The target is a DUF1905 domain-containing protein from Alphaproteobacteria: MRHSDPMAQFRFEAKVIYWRGPSPFFFVPIPLQHSEEIRRISKVVTYGWGMIPVEAVIGGVVFSTSLFPKNETYLLPLKTNVRRKINVTADDTVSVDMTVHSGAPK

The starting binder is a nanobody, numbered sequentially along its chain: QLQLVESGGGLVQAGGSLRLSCTASGSADALGWFRQGPGKEREFVAVIYVGPGLTYYVDSVKGRFTISRDNAKNTLYLQMNSLKSEDTAVYYCAARVERNDEITDYWGKGTRVTVSS

This is the structural model for those sequences.
């Protein structure tokens, strides 16, 4: 069950990026202006991981995850099962509807 | 059910070092450390996103604290160097599990770190 209320909603386009770390992973980078607003919201909640819980919609697929902070921005993870449903890969441009939630999940 | 057990807390002089450990009973998407100082709210310290291996730290500990993980032992570490009195807190190990439509956080009981001048 979710225990947080919506804090903010965003709509944007961005390219899917590939991360080759210890395990290959895909992300959608959050634009800087949105990242700055998200960082201000995260300070209000104070109990976050530095990772921000969100619900996102891409290509009609709804999923929940946490944004991971990277430098001055945030990265939206596309886990394997979600990325397959959306049917995207690196360098594809996606349109994202995203809702940021307050508070820690249960 | 994910269980987290911290160890390694204690009393240390300012400028000193301490390593915290946390043994996890299962897999998580992210592992992290939080702390709660006297009269304060619990605050984020550091996180590792397990798959990609990305790490992130609160500004006040950057360059002094290092989060790391031993996969074989399923153990999370926090190496704390150049400790300050402001670092005095109960330190909590935490795990984030993301499944389908849910995000669930699990917490350890905490281990106390006291930094004396």
């Amino acid at each position: 069950m979710r225990h947080s209320d919506p804090m903010a909603q965003f709509r944007f386009e961005a390219k899917v990026i590939y991360w080759r770390g210890p395990s290959p992973f895909f992300f959608v980078p959050i634009p800087l202006q949105h990242s700055e607003e998200i960082r201000r919201i995260s300070k209000v909640v104070t109990y976050g991981w530095g990772m921000i819980p969100v619900e996102a919609v891409i290509g009609g697929v709804v999923f929940s995850t946490s944004l991971f902070p990277k430098n001055e921005t945030y990265l939206l993870p596309l886990k394997t099962n979600v990325r397959r449903k959306i049917n995207v890969t690196a360098d594809d441009t996606v349109s994202v509807d995203m809702t940021v939630h307050s508070g820690a999940p249960k | 059910q994910l269980q987290l057990v911290e160890s390694g807390g204690g009393l240390v002089q300012a400028g000193g070092s301490l390593r915290l450990s946390c043994t996890a009973s299962g897999s998580a998407d992210a592992l992290g450390w939080f702390r709660q100082g006297p009269g304060k709210e619990r605050e984020f310290v550091a996180v590792i996103y397990v798959g990609p291996g990305l790490t992130y730290y609160v500004d006040s500990v950057k360059g002094r604290f290092t989060i790391s993980r031993d996969n074989a032992k399923n153990t999370l570490y926090l190496q704390m160097n150049s400790l300050k009195s402001e670092d005095t807190a109960v330190y909590y190990c935490a795990a984030r599990v993301e499944r389908n439509d849910e995000i669930t956080d699990y917490w350890g009981k905490g281990t106390r770190v006291t930094v004396s001048s």

All structures and binding outcomes described here are computed predictions, and none has been measured in an experiment.

## Mutant 1: L31I+D101G+I103R

In the starting binder, the first reference, L31 grazes target W49, D101 grazes target V62 and S64, and I103 rests against target P53, T65 and P105. L31I+D101G+I103R seems to enhance predicted affinity, and the mutant becomes the reference. R103 keeps the contact with P53 and hydrogen-bonds to target S66, while I31 remains marginal and G101 has no stable partner. Arginine may suit this spot by combining a nonpolar stem with a polar tip, though its contribution is not isolated.

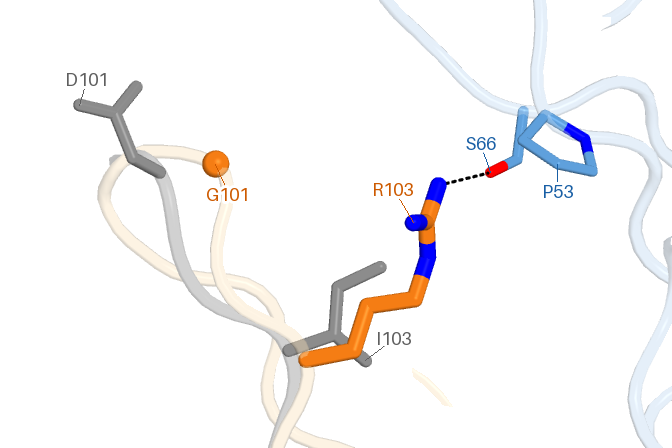
I103R and D101G near target P53 and S66, with the old binder laid onto the new pose (old side chains gray, new ones orange, target residues blue). Each close-up shows one of several predicted models, with close polar atoms joined by dashes; the discussion ignores those that don't recur across predictions.

## Mutant 2: P52M+G53Y

Binder P52 sits against target F25, F27 and F68, and its backbone hydrogen-bonds to target W19; G53 only brushes target P22. It seems that P52M+G53Y, when placed in the reference, is unfavorable to predicted binding. M52 keeps the phenylalanines and reaches target P77, and Y53 meets P22, but the bond to W19 disappears. The native proline and glycine may support a loop shape that matters more than added nonpolar surface.

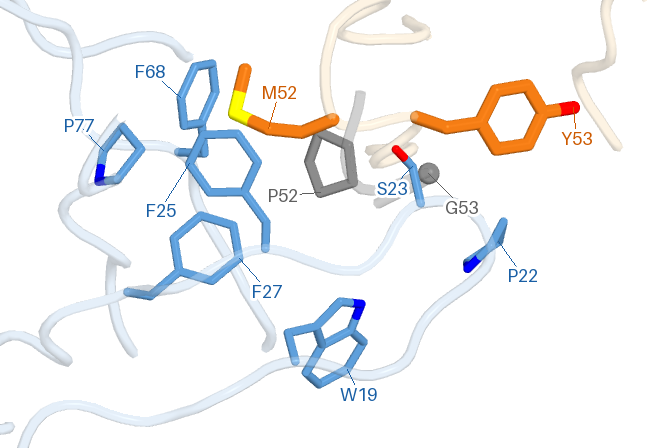
P52M+G53Y beside target W19, P22, F25, F27, F68 and P77.

## Mutant 3: R96G+D105S

Binder R96 and D105 both lie against target W49, and D105 also hydrogen-bonds to it. Here's what R96G+D105S does to this binder: it sharply lowers computed affinity. S105 preserves a hydrogen bond, but neither small residue covers the tryptophan. The likely lesson is that the broad indole ring needs side chains around it as well as a polar partner.

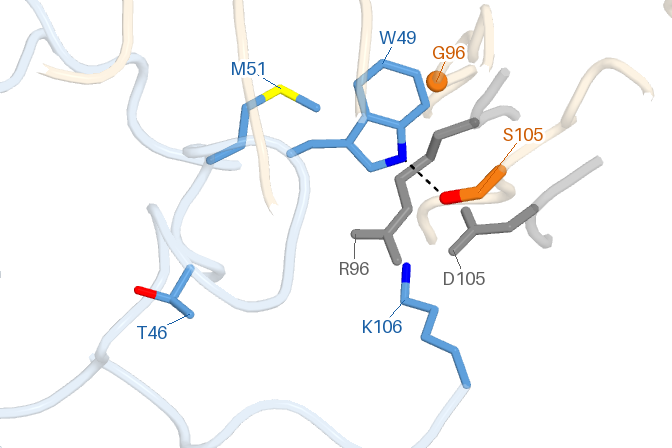
R96G+D105S with target T46, W49, M51 and K106.

## Mutant 4: G32E+E98R

Binder G32 is just within reach of target W49, and E98 makes only glancing contact with target M51 and S66. G32E+E98R seems to diminish predicted affinity greatly. The mutant cannot be placed reliably on the target, so its contacts offer no explanation. Glutamate may not fit where glycine stood, or the charge reversal at position 98 may be costly.

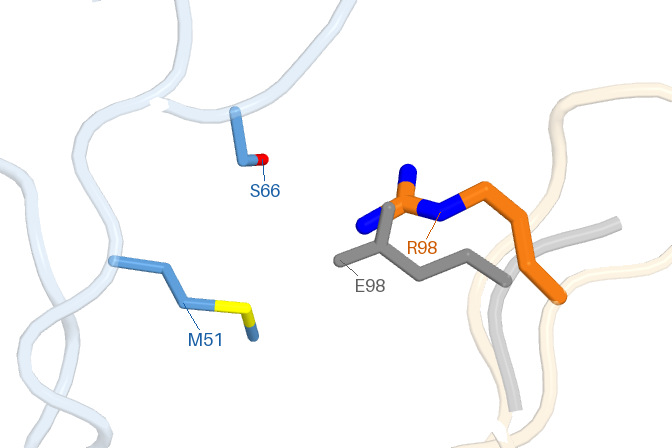
E98R laid onto the earlier design's pose, near target M51 and S66.

## Mutant 5: G51E+L54M

Binder G51 skims target P22, S23 and F25, while L54 leans on target W19, F68 and K70. In the reference, G51E+L54M appears unfavorable to modelled binding. E51 lies against F25, and M54 exchanges K70 for target F27 and L75. The hydrogen bonds from binder P52 to W19 and from binder R103 to target S66 are lost. A carboxylate beside a phenyl ring is plausibly a poor match, although either mutation could be responsible.

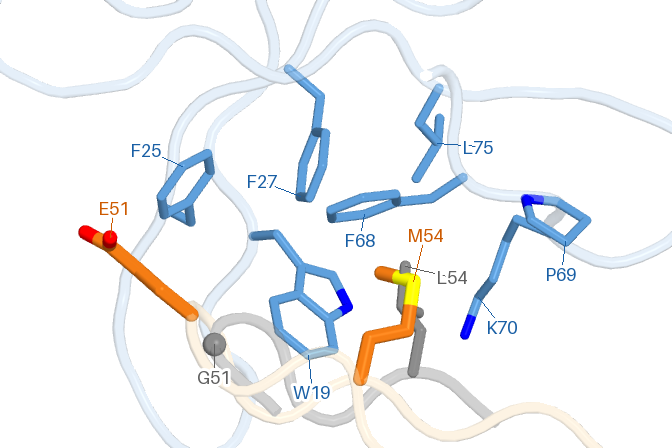
G51E+L54M among target W19, F25, F27, F68, K70 and L75.

## Mutant 6: L54M+E102R

The same leucine, which meets target W19, F68 and K70, now changes along with binder E102, which has no consistent partner. Here's what L54M+E102R does: it keeps predicted affinity about the same, and the reference stands. M54 contacts target W19, F27 and F68, and R102 just reaches target K106. Methionine thus looks tolerable, which points toward G51E as the liability in mutant 5. The bond from binder P52 to W19 is lost here too, so that loss alone probably explains little.

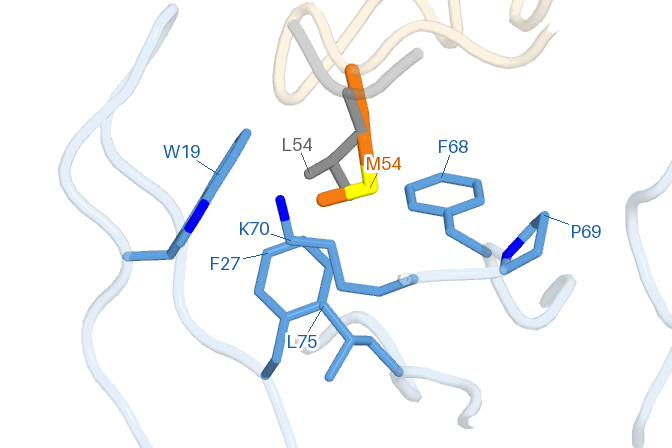
L54M with target W19, F27, F68, P69, K70 and L75.

## Mutant 7: Y49E+Y56R+R103K

Binder Y49 hydrogen-bonds to the backbone of target W49 and contacts target M51, F68 and P69. Binder Y56 covers target G50 and P69, and R103 engages target P53 and S66. Y49E+Y56R+R103K seems to diminish computed affinity severely, and no trustworthy arrangement of the complex emerges. Replacing aromatic rings with charges over a largely nonpolar surface is a likely cause, though the lysine may also contribute.

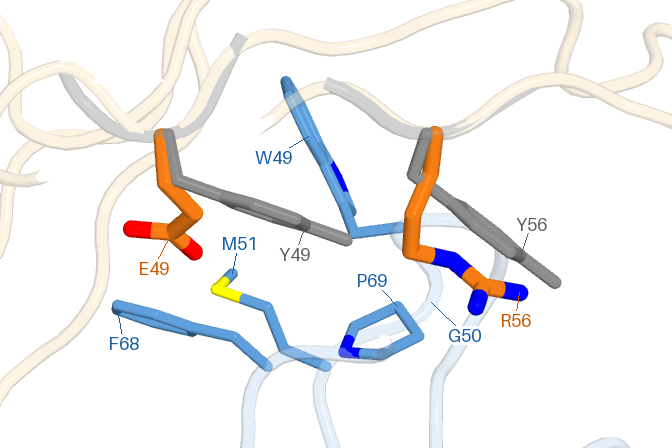
Y49E and Y56R laid onto the earlier design's pose, by target W49, G50, M51, F68 and P69.

## Mutant 8: P52W+R103D

Binder P52 nestles among target W19, F25, F27 and F68, while R103 touches target P53 and bonds to S66. It seems that P52W+R103D, placed in the reference, is highly unfavorable to predicted binding. The binder's position becomes too uncertain for contacts to be read. Tryptophan may overfill the proline's site, and aspartate lacks arginine's reach and reverses its charge.

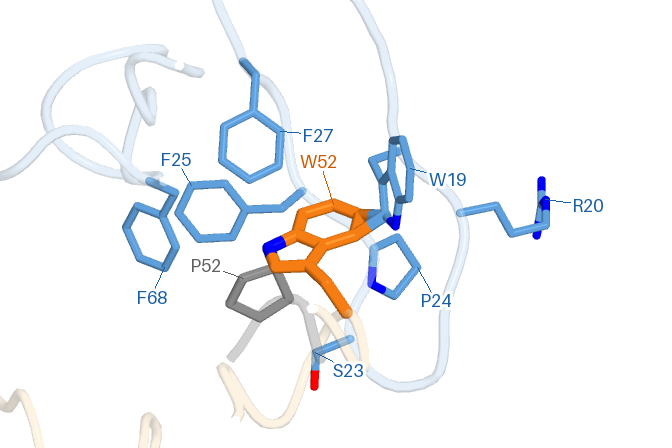
P52W with target W19, S23, F25, F27 and F68.

## Mutant 9: R96M+D105Q

Binder R96 and D105 flank target W49, with the aspartate supplying a hydrogen bond. Here's what R96M+D105Q does to this binder: it raises predicted affinity, and the mutant becomes the reference. M96 contacts target Y47 and M51 as well as W49, while Q105 keeps both the bond and the ring contact and adds target P105. Binder Y49 also trades several contacts for target F27 and P77. Unlike the small residues of mutant 3, these remove charge while retaining bulk, which probably suits the tryptophan's nonpolar surroundings.

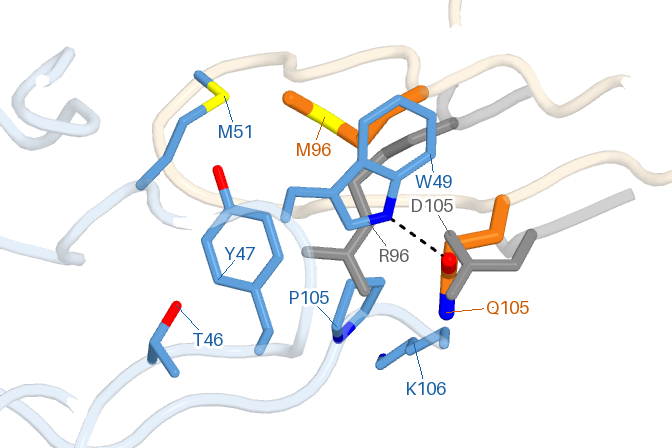
R96M+D105Q around target Y47, W49, M51 and P105.

## Mutant 10: P52S+L54M+Y56L

In the new reference, binder P52 meets target W19, F25 and F27; L54 meets target W19, F27, F68 and K70; and Y56 meets target F68 and P69. P52S+L54M+Y56L seems to diminish expected affinity. S52 keeps the proline's neighbors and makes a backbone hydrogen bond with target S23 instead of W19, but neither M54 nor L56 holds F68. Binder V47 loses it too, so uncovering this phenylalanine may account for the decline.

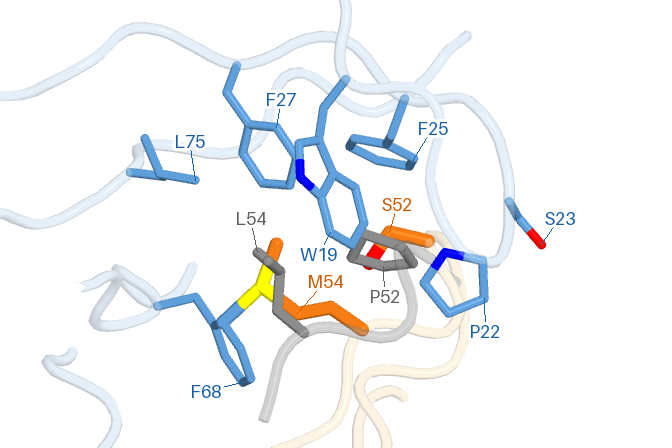
P52S and L54M near target W19, S23, F25, F27 and F68.

## Mutant 11: M96Y+R103W+Q105D

Binder M96 lies against target Y47, W49 and M51. R103 now touches target Y47 and P105 and bonds to the target backbone at G103 and K106, while Q105 engages W49 and P105. In the reference, M96Y+R103W+Q105D seems strongly unfavorable to computed binding. Y96 gives up Y47 and bonds to target S66, a bond that binder E98 loses. W103 forfeits the backbone bonds, and D105 retains only W49. Rigid rings may fit here less readily than flexible chains, but the returning charge could also matter.

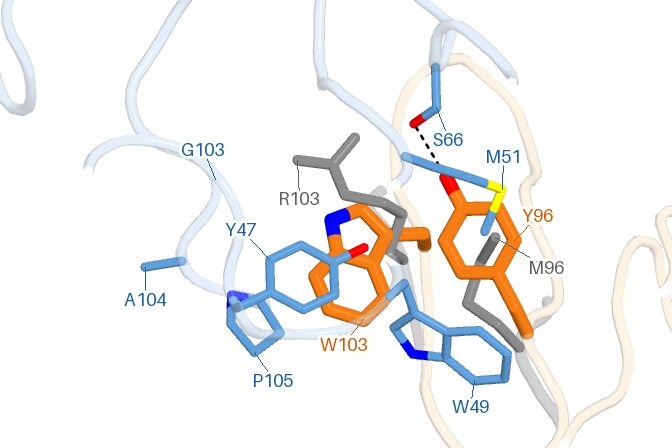
M96Y and R103W with target Y47, W49, M51, S66 and P105.

## Mutant 12: A30W+E102Y

Binder A30 touches target W49, and E102 now forms a salt bridge with target K106. Here's what A30W+E102Y does: it raises modelled affinity, and both mutations enter the reference. W30 spreads across target Y47, W49, M51 and S66, whereas Y102 finds no lasting partner. The contacts suggest that the large ring fills space that alanine leaves open, outweighing the lost salt bridge, although the mutations are not tested separately.

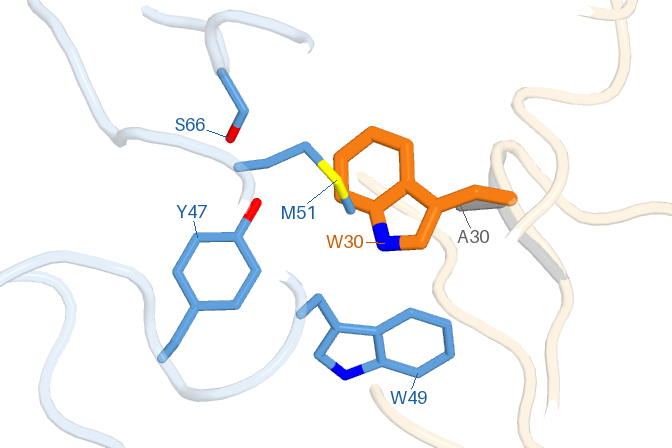
A30W against target Y47, W49, M51 and S66.

## Mutant 13: G101D+R103I+Q105D

These mutations restore starting residues. In the reference, binder G101 shares a backbone hydrogen bond with target S64, R103 rests on target Y47, and Q105 holds target W49. G101D+R103I+Q105D seems to diminish predicted affinity markedly. I103 still meets Y47, but D101 loses the bond to S64 and D105 scarcely reaches W49. The aspartates may be the weak points, since a charged group is costly to withdraw from water.

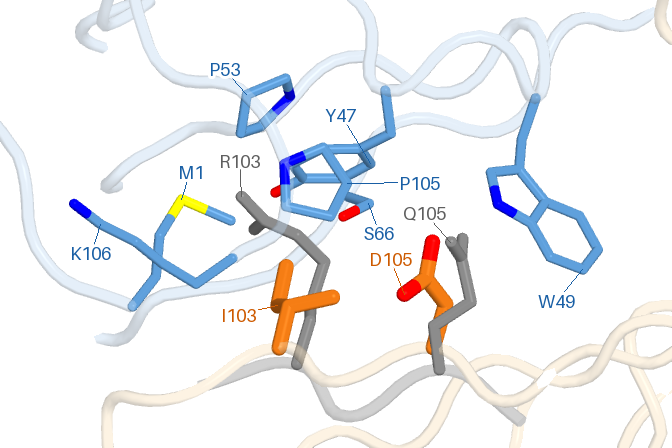
R103I and Q105D with target Y47, W49, P53, S66 and K106.

## Mutant 14: D29N+Q105Y

Binder D29 forms a salt bridge with target K79, and Q105 lies against target W49 and hydrogen-bonds to it. It seems that D29N+Q105Y, placed in the reference, is very unfavorable to predicted binding. Neutral N29 only grazes K79, and Y105 touches W49 without bonding. The whole binder shifts, and its W30 leaves target Y47 and W49. Either the missing charge pair or the bulkier residue at 105 could be what unseats it.

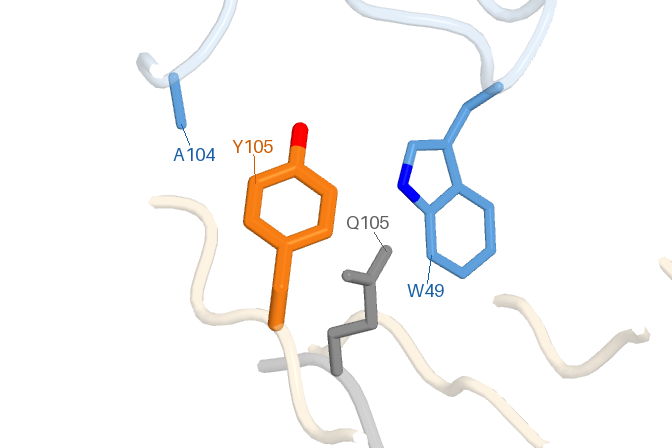
Q105Y beside target W49 and A104.

## Mutant 15: I31G+G32F+T55L

Binder I31 and G32 have faint contact with target W49, as T55 does with target F68. Here's what I31G+G32F+T55L does to this binder: it lowers computed affinity steeply. No dependable binding geometry remains to explain why. As in mutant 4, G32 acquires a sizable side chain, hinting that space there is tight, though losing I31 could also disturb the nanobody's own fold.

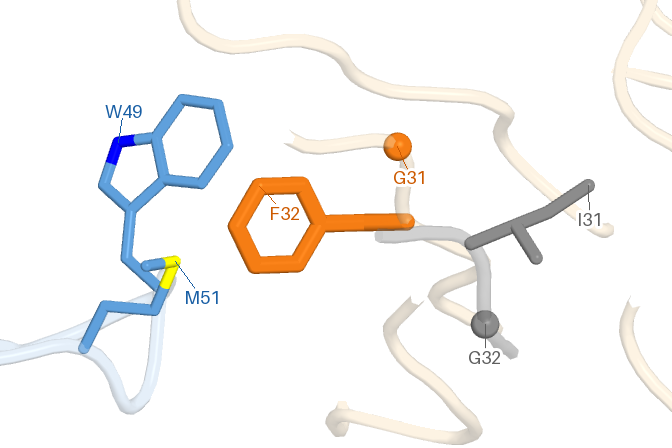
I31G and G32F with target W49 and M51.

## Mutant 16: W30A+M96R+Y102E

Binder W30 spans target Y47, W49, M51 and S66, M96 adjoins Y47 and W49, and Y102 has no regular contact. The reversion W30A+M96R+Y102E seems to diminish predicted affinity greatly. A30 and R96 still touch W49 but both lose Y47, and E102 is unengaged. A new hydrogen bond from R96 to the backbone of target T46 apparently cannot replace the lost nonpolar cover.

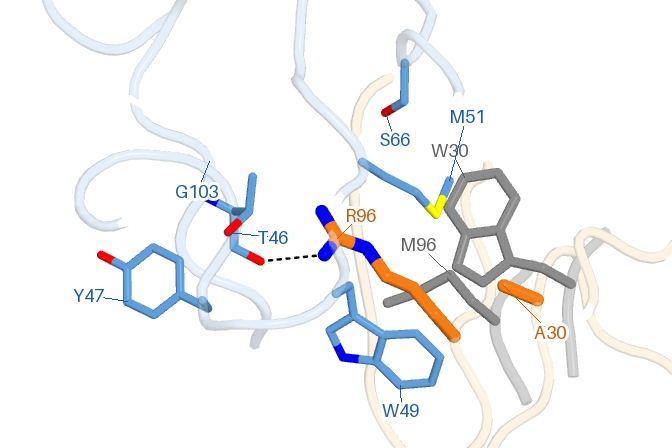
W30A and M96R near target T46, Y47, W49, M51 and S66.

## Mutant 17: W30A+G101D

Binder W30, on the patch around target W49, now reverts together with G101, whose backbone pairs with target S64. In the reference, W30A+G101D appears strongly unfavorable to modelled binding. A30 keeps only W49 and D101 loses S64, although binder R103 gains hydrogen bonds to target T65 and S66. Both mutants that remove W30 fare badly, which supports a role for the ring without isolating it.

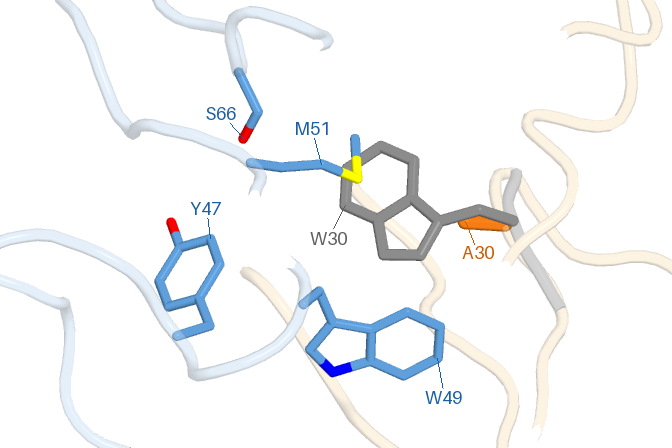
W30A with target Y47, W49, M51 and S66.

## Mutant 18: Y49H+G51R

Binder Y49 sits among target F25, F27, F68 and P77, and G51 shares a backbone hydrogen bond with target S23. Here's what Y49H+G51R does: it lowers predicted affinity by a wide margin. H49 retains only F68, R51 loses the bond to S23, and binder P52 no longer bonds to target W19. Histidine is probably too small and polar for this cluster, and arginine may distort the adjoining turn.

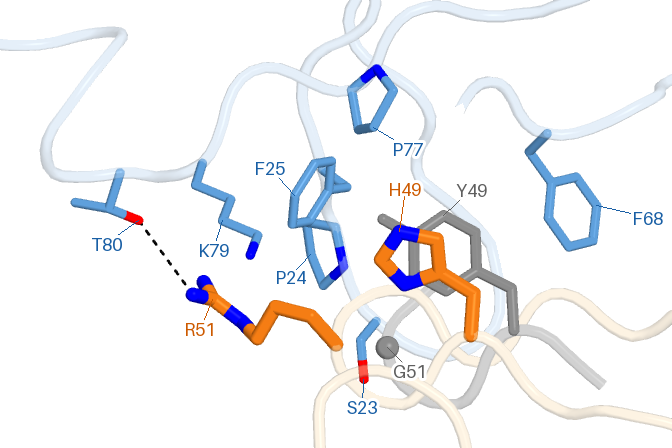
Y49H+G51R near target S23, F25, F68 and P77.

## What the target asks of a binder

The best design is mutant 12, which carries A30W+L31I+R96M+D101G+E102Y+I103R+D105Q relative to the start. It is predicted to bind far better than the starting nanobody, and its interface is modelled with confidence.

Its sequence is: QLQLVESGGGLVQAGGSLRLSCTASGSADWIGWFRQGPGKEREFVAVIYVGPGLTYYVDSVKGRFTISRDNAKNTLYLQMNSLKSEDTAVYYCAAMVERNGYRTQYWGKGTRVTVSS

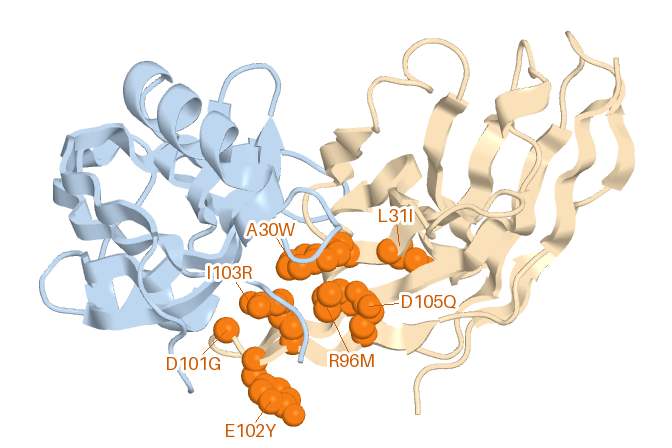
The final complex, with the target pale blue, the binder pale orange and the side chains that differ from the start as orange spheres.

The predictions favor enclosing target W49 and its neighbors Y47 and M51 with substantial, uncharged side chains. Tryptophan at binder position 30, flexible methionine at 96 and hydrogen-bonding glutamine at 105 do this alongside binder F34, F44, V47 and A94. The target's other aromatic patch, W19, F25, F27 and F68, is best served by the binder's original residues: tyrosines at 49 and 56, a compact glycine and proline at 51 and 52, and leucine at 54, where methionine appears tolerable.

Around these patches, the favored design makes specific polar contacts. Binder D29 pairs with target K79, E98 hydrogen-bonds to target T65 and S66, and G101 bonds to the backbone of target S64. Arginine is retained at binder position 103, though its partners vary, while 102 needs no direct contact.

Because every mutant combines mutations, preferences at single positions remain inferences. With that caution, the predictions argue against placing charges on the aromatic patches, enlarging the binder's residues at 32, 51 or 52, shrinking those at 30, 96 or 105, and putting rigid rings at 96 or 105.